Interviewer: A glutamate on a helix of our target, an HNH nuclease domain-containing protein from Lachnospiraceae, sits ringed by side chains of an 82-residue minibinder.

The target is: MKRRKRKENLKNLIWAKTNGICAKCGRAVEIDKRTIDHFIPKYHGGTDDIRNLIPLCKACNRAKSSRLMSIEECCPFLDEEYKIEIRKYVGRK

The starting binder is: QSEVDKLEEQMEKGLEKARKFKKKGKKEDSEEEKKEILDFLREPFSKMLDKVQEASDDKNDEYIKRLLKFKRILDKAKSYLQ

Folding the sequences together gives this model.
Amino acid sequence: MKRRKRKENLKNLIWAKTNGICAKCGRAVEIDKRTIDHFIPKYHGGTDDIRNLIPLCKACNRAKSSRLMSIEECCPFLDEEYKIEIRKYVGRK
Amino acid sequence: QSEVDKLEEQMEKGLEKARKFKKKGKKEDSEEEKKEILDFLREPFSKMLDKVQEASDDKNDEYIKRLLKFKRILDKAKSYLQ
Repeated sequence: MKRRKRKENLKNLIWAKTNGICAKCGRAVEIDKRTIDHFIPKYHGGTDDIRNLIPLCKACNRAKSSRLMSIEECCPFLDEEYKIEIRKYVGRK
Repeated sequence: QSEVDKLEEQMEKGLEKARKFKKKGKKEDSEEEKKEILDFLREPFSKMLDKVQEASDDKNDEYIKRLLKFKRILDKAKSYLQ
């Protein structure tokens, strides 16, 4: 129960970055179809840092796969404060 | 008083700055003041995000709720700054 609640809380946090829309395409996504992806994929050295986690629908998640993308290509619908936090995350690398 | 409570106090102070900005109306240096208020709010927001990232399992849920509150405060402040 604690681990399931924690996963739900993380998903809620990440999807609050866009108030329930896909960060890439801007479409509203039902709760059970929401995914979490990495801005910098783990393949390219990305971590599970909250700053690196973005809310994508399943189709956009699949289309991004493990590619490196700019913020404007990957997640233009993120609120500005979260784009700022991504830039900080990238700059720490 | 906990560090999280201090961060929340900073968020509320920033919200008050935004509300006062709206009451004053647009002026010659309005864009610079908007940036200063947003920067003031984004600092405690970023620090709260660090705390969620570093939180132990037993504090993680509480800190996530606080971060979401900070996001709501930031959004409300943005509405005043428009």

How are replacements judged?

Designer: Every structure and outcome is a computed prediction, with nothing measured. Each step is compared with the template, the best design so far. That glutamate is the target's Glu81, touched by binder helices 2 and 3.

Interviewer: Start with the binder's Ser46Arg+Lys78Asn. Stronger or weaker?

Designer: Far weaker, by prediction. Ser46 hydrogen-bonds to target Glu85 and Lys88, whereas arginine puts a positive charge beside Lys88. Asn78 gives up a salt bridge to target Glu81. Either could hurt.

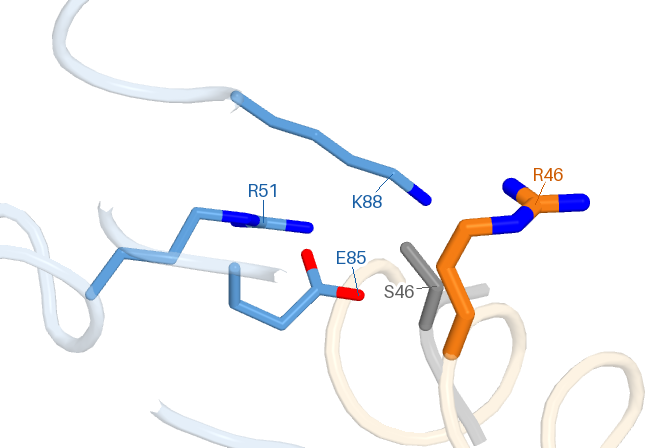
Ser46Arg, with the old side chain gray, the new one orange, and target Arg51, Glu85 and Lys88 blue. Dashes in these pictures mark polar contacts in a single prediction; the text goes by what most predictions agree on, which may be fewer bonds.

Interviewer: What does Leu49Ile+Lys71Gln do to the interaction?

Designer: It holds in the model, and the template stays. Ile49 loses target Ile50. Gln71 trades salt bridges with target Asp79 and Glu81 for hydrogen bonds to Tyr82 and the Leu13 backbone, which may compensate.

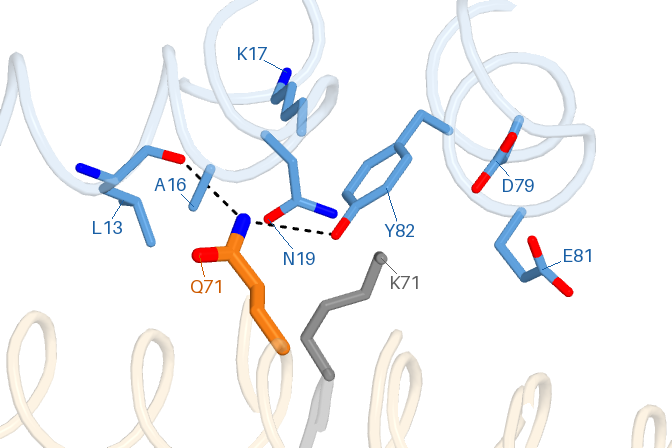
Lys71Gln with target Leu13, Asp79, Glu81 and Tyr82.

Interviewer: Would dropping Asp50Tyr+Lys78Glu mean missing a better binder?

Designer: No, predicted binding declines sharply. Asp50 pairs with target Arg51 and Arg92, and Lys78 with Glu81. The variant cannot be placed reliably, so lost pairing and repulsion from Glu81 are only plausible causes.

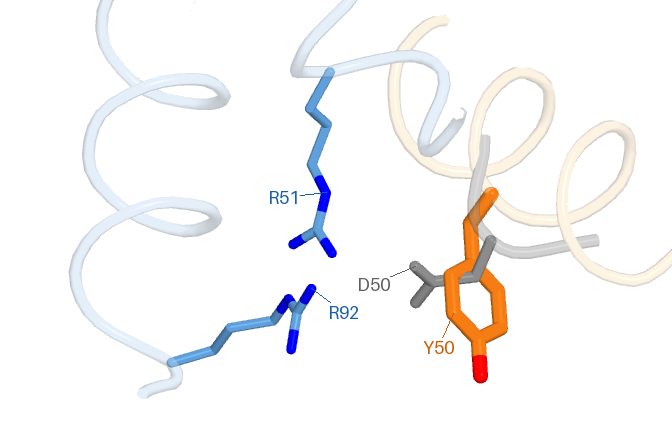
Asp50Tyr with target Arg51 and Arg92.

Interviewer: Would Arg42Gln make the binder better?

Designer: The prediction says yes, and it becomes the template. On helix 2, glutamine still rests against target Glu81 and Ile84, and adds hydrogen bonds to Glu85 and the Glu81 backbone. The shorter, neutral side chain seems better placed to reach them.

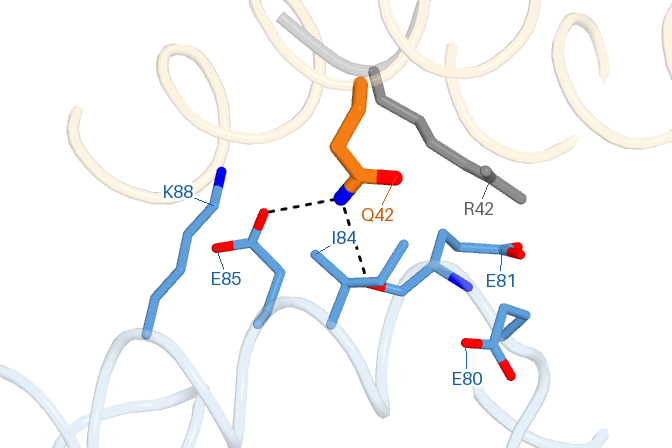
Arg42Gln with target Glu81, Ile84 and Glu85.

Interviewer: Should Ile64His count as a gain-of-binding variant?

Designer: No, it is predicted to be neutral, so Ile64 stays. Both side chains lie against target Asn9 and Leu13, suggesting that this spot on helix 3 tolerates some polarity.

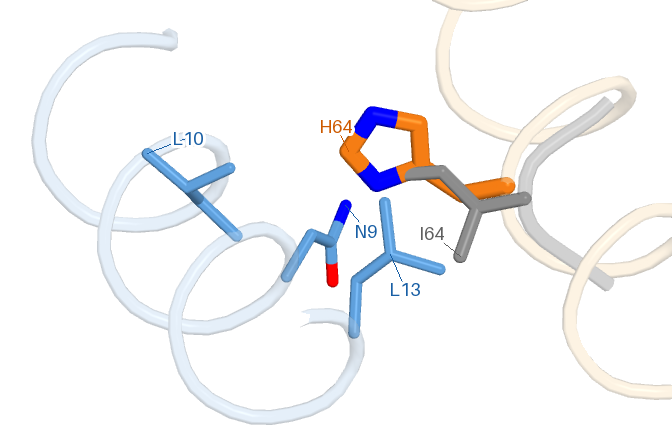
Ile64His with target Asn9, Leu10 and Leu13.

Interviewer: Pick the word for Asp50Ala: stronger or weaker?

Designer: Neither; modelled binding is about equal, and Asp50 remains. Alanine loses the salt bridge to target Arg51, and binder Ser46 loses its hydrogen bonds to that arginine. These links appear dispensable here.

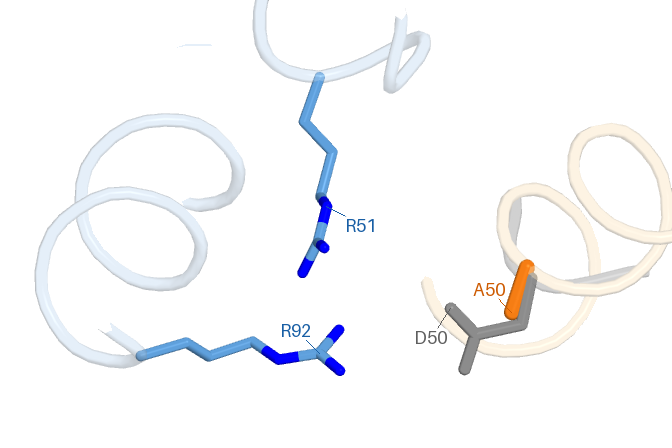
Asp50Ala with target Arg51 and Arg92.

Interviewer: Say what Leu49Tyr+Lys71Arg does to the interaction.

Designer: It is predicted to loosen it greatly. Tyr49 keeps leucine's target neighbours, Ile50, Arg51, Tyr82 and Glu85. Arg71 leaves the salt bridges with target Asp79 and Glu81 and lies against Ala16 and Tyr82. Keeping a charge does not guarantee keeping its partners, though either replacement could be responsible.

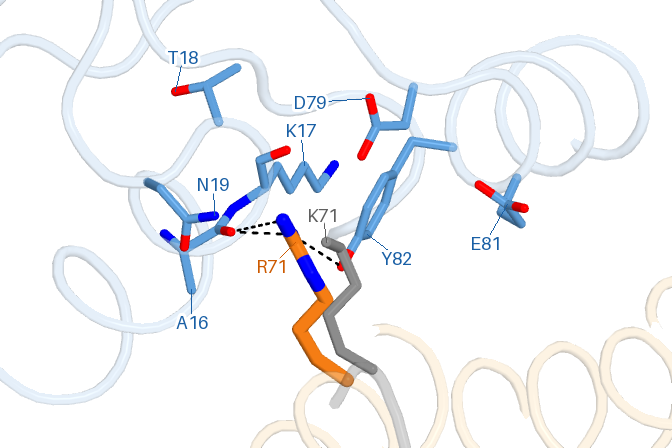
Lys71Arg with target Ala16, Asp79, Glu81 and Tyr82.

Interviewer: If I drop Phe45Trp+Asp75Lys, do I miss a better binder?

Designer: No, computed binding declines. Trp45 touches target Glu81 and Tyr82 as phenylalanine does. Lys75 removes a negative charge near target Asp79 and Glu81 but finds no lasting partner. Meanwhile binder Leu49, Leu68 and Lys71 lose links to target Ile50, Leu13 and Asp79, respectively, which may outweigh that relief.

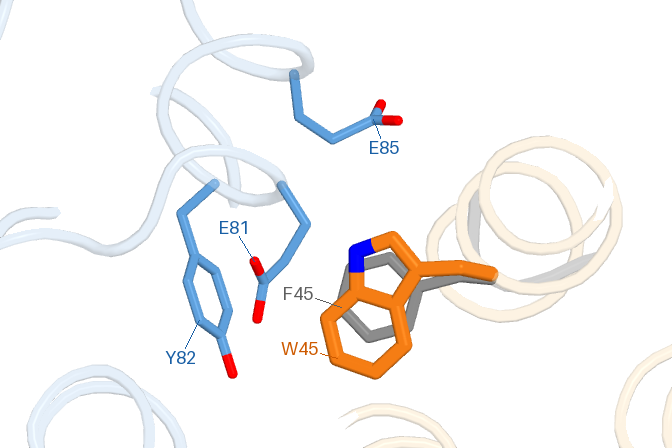
Phe45Trp with target Glu81, Tyr82 and Glu85.

Interviewer: Would Gln53Asn+Asn60Tyr improve the binder?

Designer: Probably, by prediction, and both enter the template. Asn53 keeps the hydrogen bond to the target's Ile50 backbone, adds one to Asp49 and nestles against Ile50. Tyr60 leans on target Arg6, which Asn60 only grazes; aromatic rings often suit arginine. The credit cannot be divided.

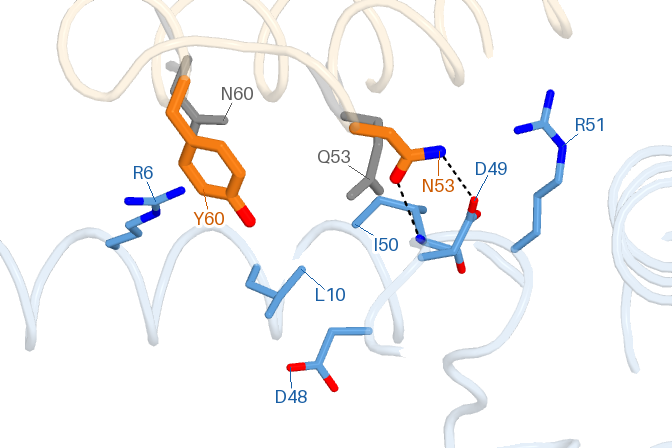
Gln53Asn+Asn60Tyr with target Arg6, Asp49 and Ile50.

Interviewer: Is Gln42Arg+Ile64Trp a gain-of-binding variant?

Designer: No, the predicted loss is large. Restoring arginine removes the hydrogen bonds to target Glu81 and Glu85, undoing an earlier gain. Trp64 adds target Asn12 to its neighbours Asn9 and Leu13, but its own effect is unclear.

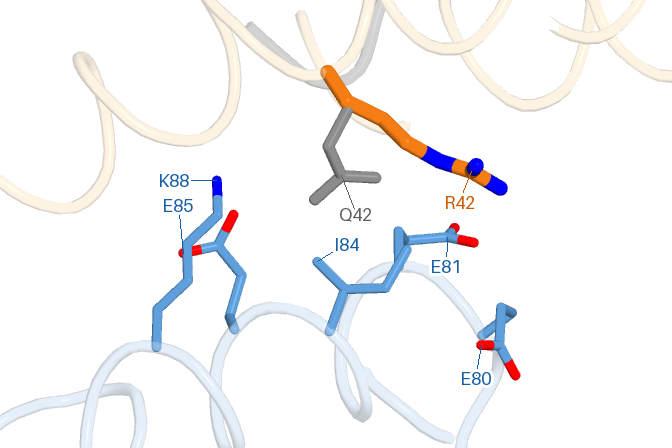
Gln42Arg with target Glu81, Ile84 and Glu85.

Interviewer: Stronger or weaker with Phe45Tyr+Leu49Lys?

Designer: Much weaker in the prediction, with no trustworthy arrangement of the complex. In the template, Phe45 and Leu49 both meet target Tyr82, and Leu49 also covers Ile50 and Arg51. Lysine might bring an unwelcome charge there, but tyrosine's hydroxyl could matter too.

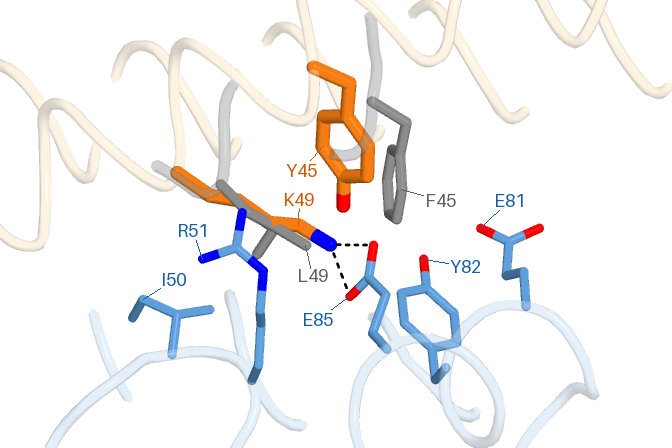
Phe45Tyr+Leu49Lys with target Ile50, Arg51, Glu81 and Tyr82.

Interviewer: How does Asn53Asp+Ile64Val affect the interaction?

Designer: It loosens in the model. Asp53 loses the hydrogen bonds to target Asp49 and Ile50 and sets a negative charge beside Asp49, probably causing repulsion. The smaller Val64 keeps target Leu13 but loses Asn9.

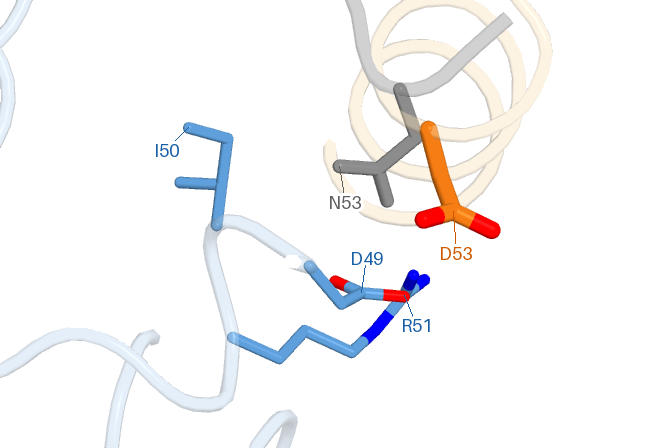
Asn53Asp with target Asp49, Ile50 and Arg51.

Interviewer: Would skipping Asp75Glu+Lys78Gln cost me a better binder?

Designer: No, expected binding is about the same, so the template stands. Glu75 hydrogen-bonds to target Asn19 but remains near Asp79. Gln78 replaces the salt bridge to target Glu81 with a hydrogen bond, which may suffice.

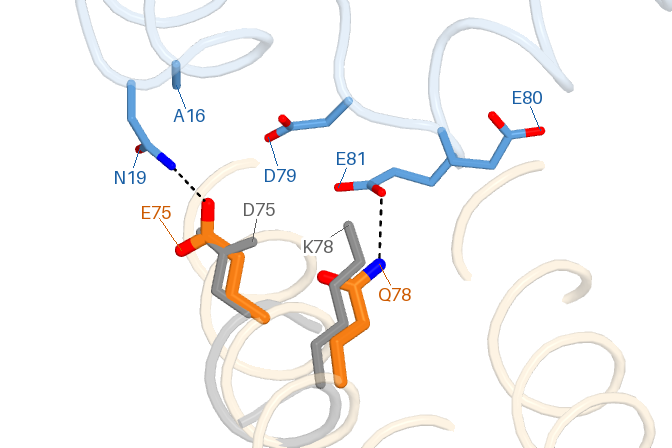
Asp75Glu+Lys78Gln with target Asn19, Asp79 and Glu81.

Interviewer: Would Phe45Ile+Asn53Arg make it better?

Designer: Probably not; the prediction looks far worse. Ile45 loses the ring's contacts with target Glu81 and Tyr82. Arg53 trades asparagine's hydrogen bonds for a salt bridge to target Asp49, but approaches the positive Arg92. The whole binder shifts, suggesting a disturbed fit.

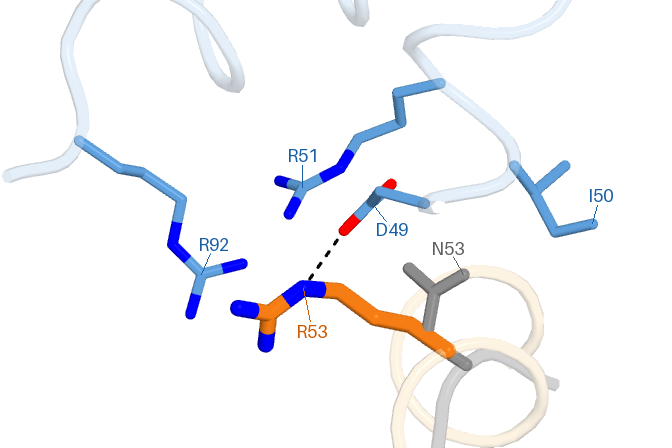
Asn53Arg with target Asp49, Ile50 and Arg92.

Interviewer: Does Leu49Phe+Ile64Val qualify as a gain of binding?

Designer: No, it is computed as neutral, and neither is kept. Phe49 retains leucine's partners, and Val64 here reaches both target Asn9 and Leu13. Both positions seem to allow some variation in hydrophobic shape.

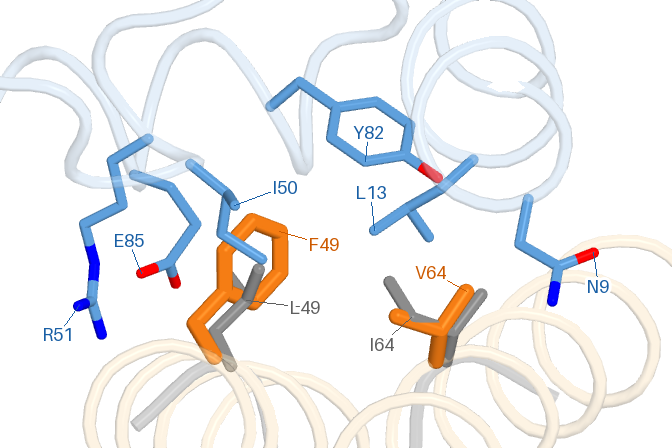
Leu49Phe+Ile64Val with target Asn9, Leu13, Ile50 and Tyr82.

Interviewer: Which word fits Asn53Lys+Leu74Asn, stronger or weaker?

Designer: Weaker, by a wide predicted margin. The pair removes the asparagine bonded to target Asp49 and Ile50, and the leucine resting on Glu81. No dependable placement emerges, so new contacts cannot explain the result.

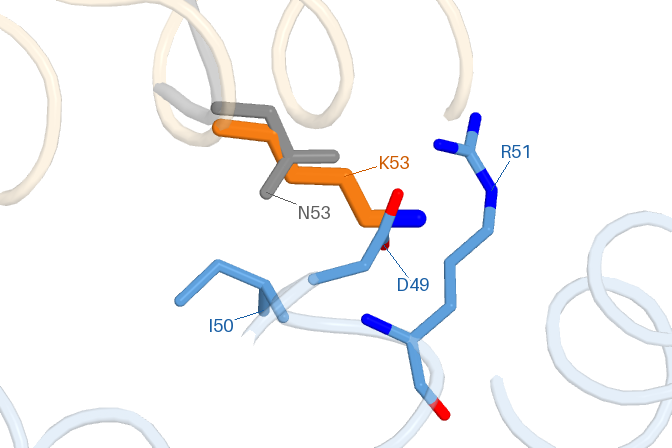
Asn53Lys, overlaid on the template's pose, with target Asp49, Ile50 and Arg51.

Interviewer: What does Leu68Ile+Lys71Met do to the interaction?

Designer: It is predicted to tighten it, and both join the template. Ile68 keeps target Leu13 and adds Ala16. Met71 gives up the salt bridges to target Asp79 and Glu81 and settles among Leu13, Ala16, Lys17 and Tyr82. Binder Arg72 also gains hydrogen bonds to target Asn19 and the Ala16 backbone. Covering this largely nonpolar patch may repay the lost charge pairs, though neither replacement is seen alone.

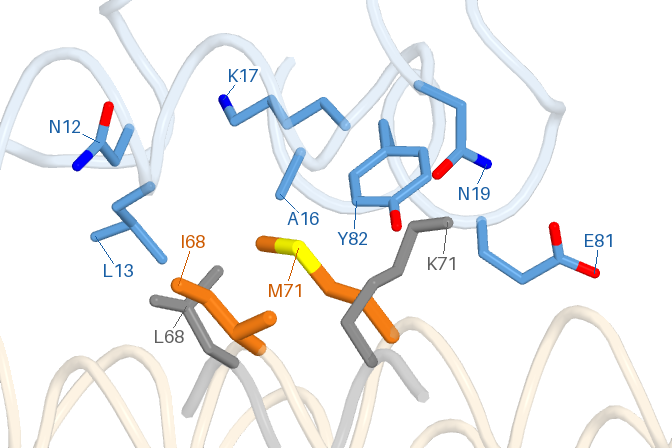
Leu68Ile+Lys71Met with target Leu13, Ala16, Lys17 and Tyr82.

Interviewer: Which design comes out best overall?

Designer: Arg42Gln+Gln53Asn+Asn60Tyr+Leu68Ile+Lys71Met, predicted to be far better than the start, with a confidently modelled interface.

Its sequence is: QSEVDKLEEQMEKGLEKARKFKKKGKKEDSEEEKKEILDFLQEPFSKMLDKVNEASDDKYDEYIKRLIKFMRILDKAKSYLQ

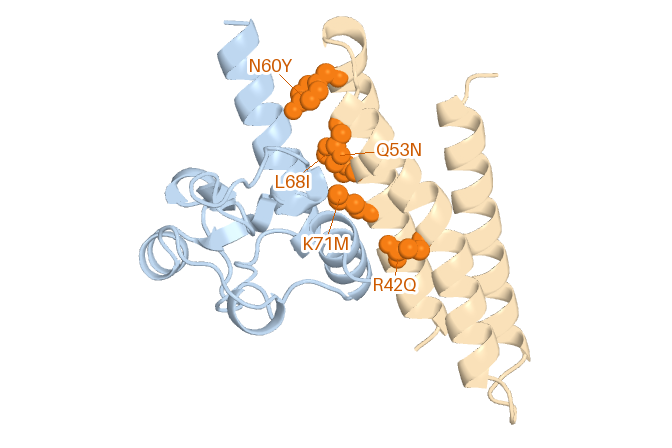
The final complex, with the target pale blue, the binder pale orange and side chains that differ from the start as orange spheres.

Interviewer: So what does this target want from a binder?

Designer: On binder helix 2, the predictions favor neutral amides flanking a hydrophobic middle: Gln42 for target Glu81 and Glu85, Asn53 for target Asp49 and Ile50, and between them Phe45 and a nonpolar residue at 49, facing target Tyr82, Ile50 and Arg51. On helix 3, they favor Tyr60 against target Arg6, with Ile68 and Met71 over Leu13 and Ala16. Binder positions 50 and 64 allow some latitude.

They disfavor variants with a charge at binder position 53, lysine or tyrosine at 49, arginine at 46, or a substitute for Phe45. Those warnings all come from paired replacements, and among the predicted gains only Gln42 is isolated.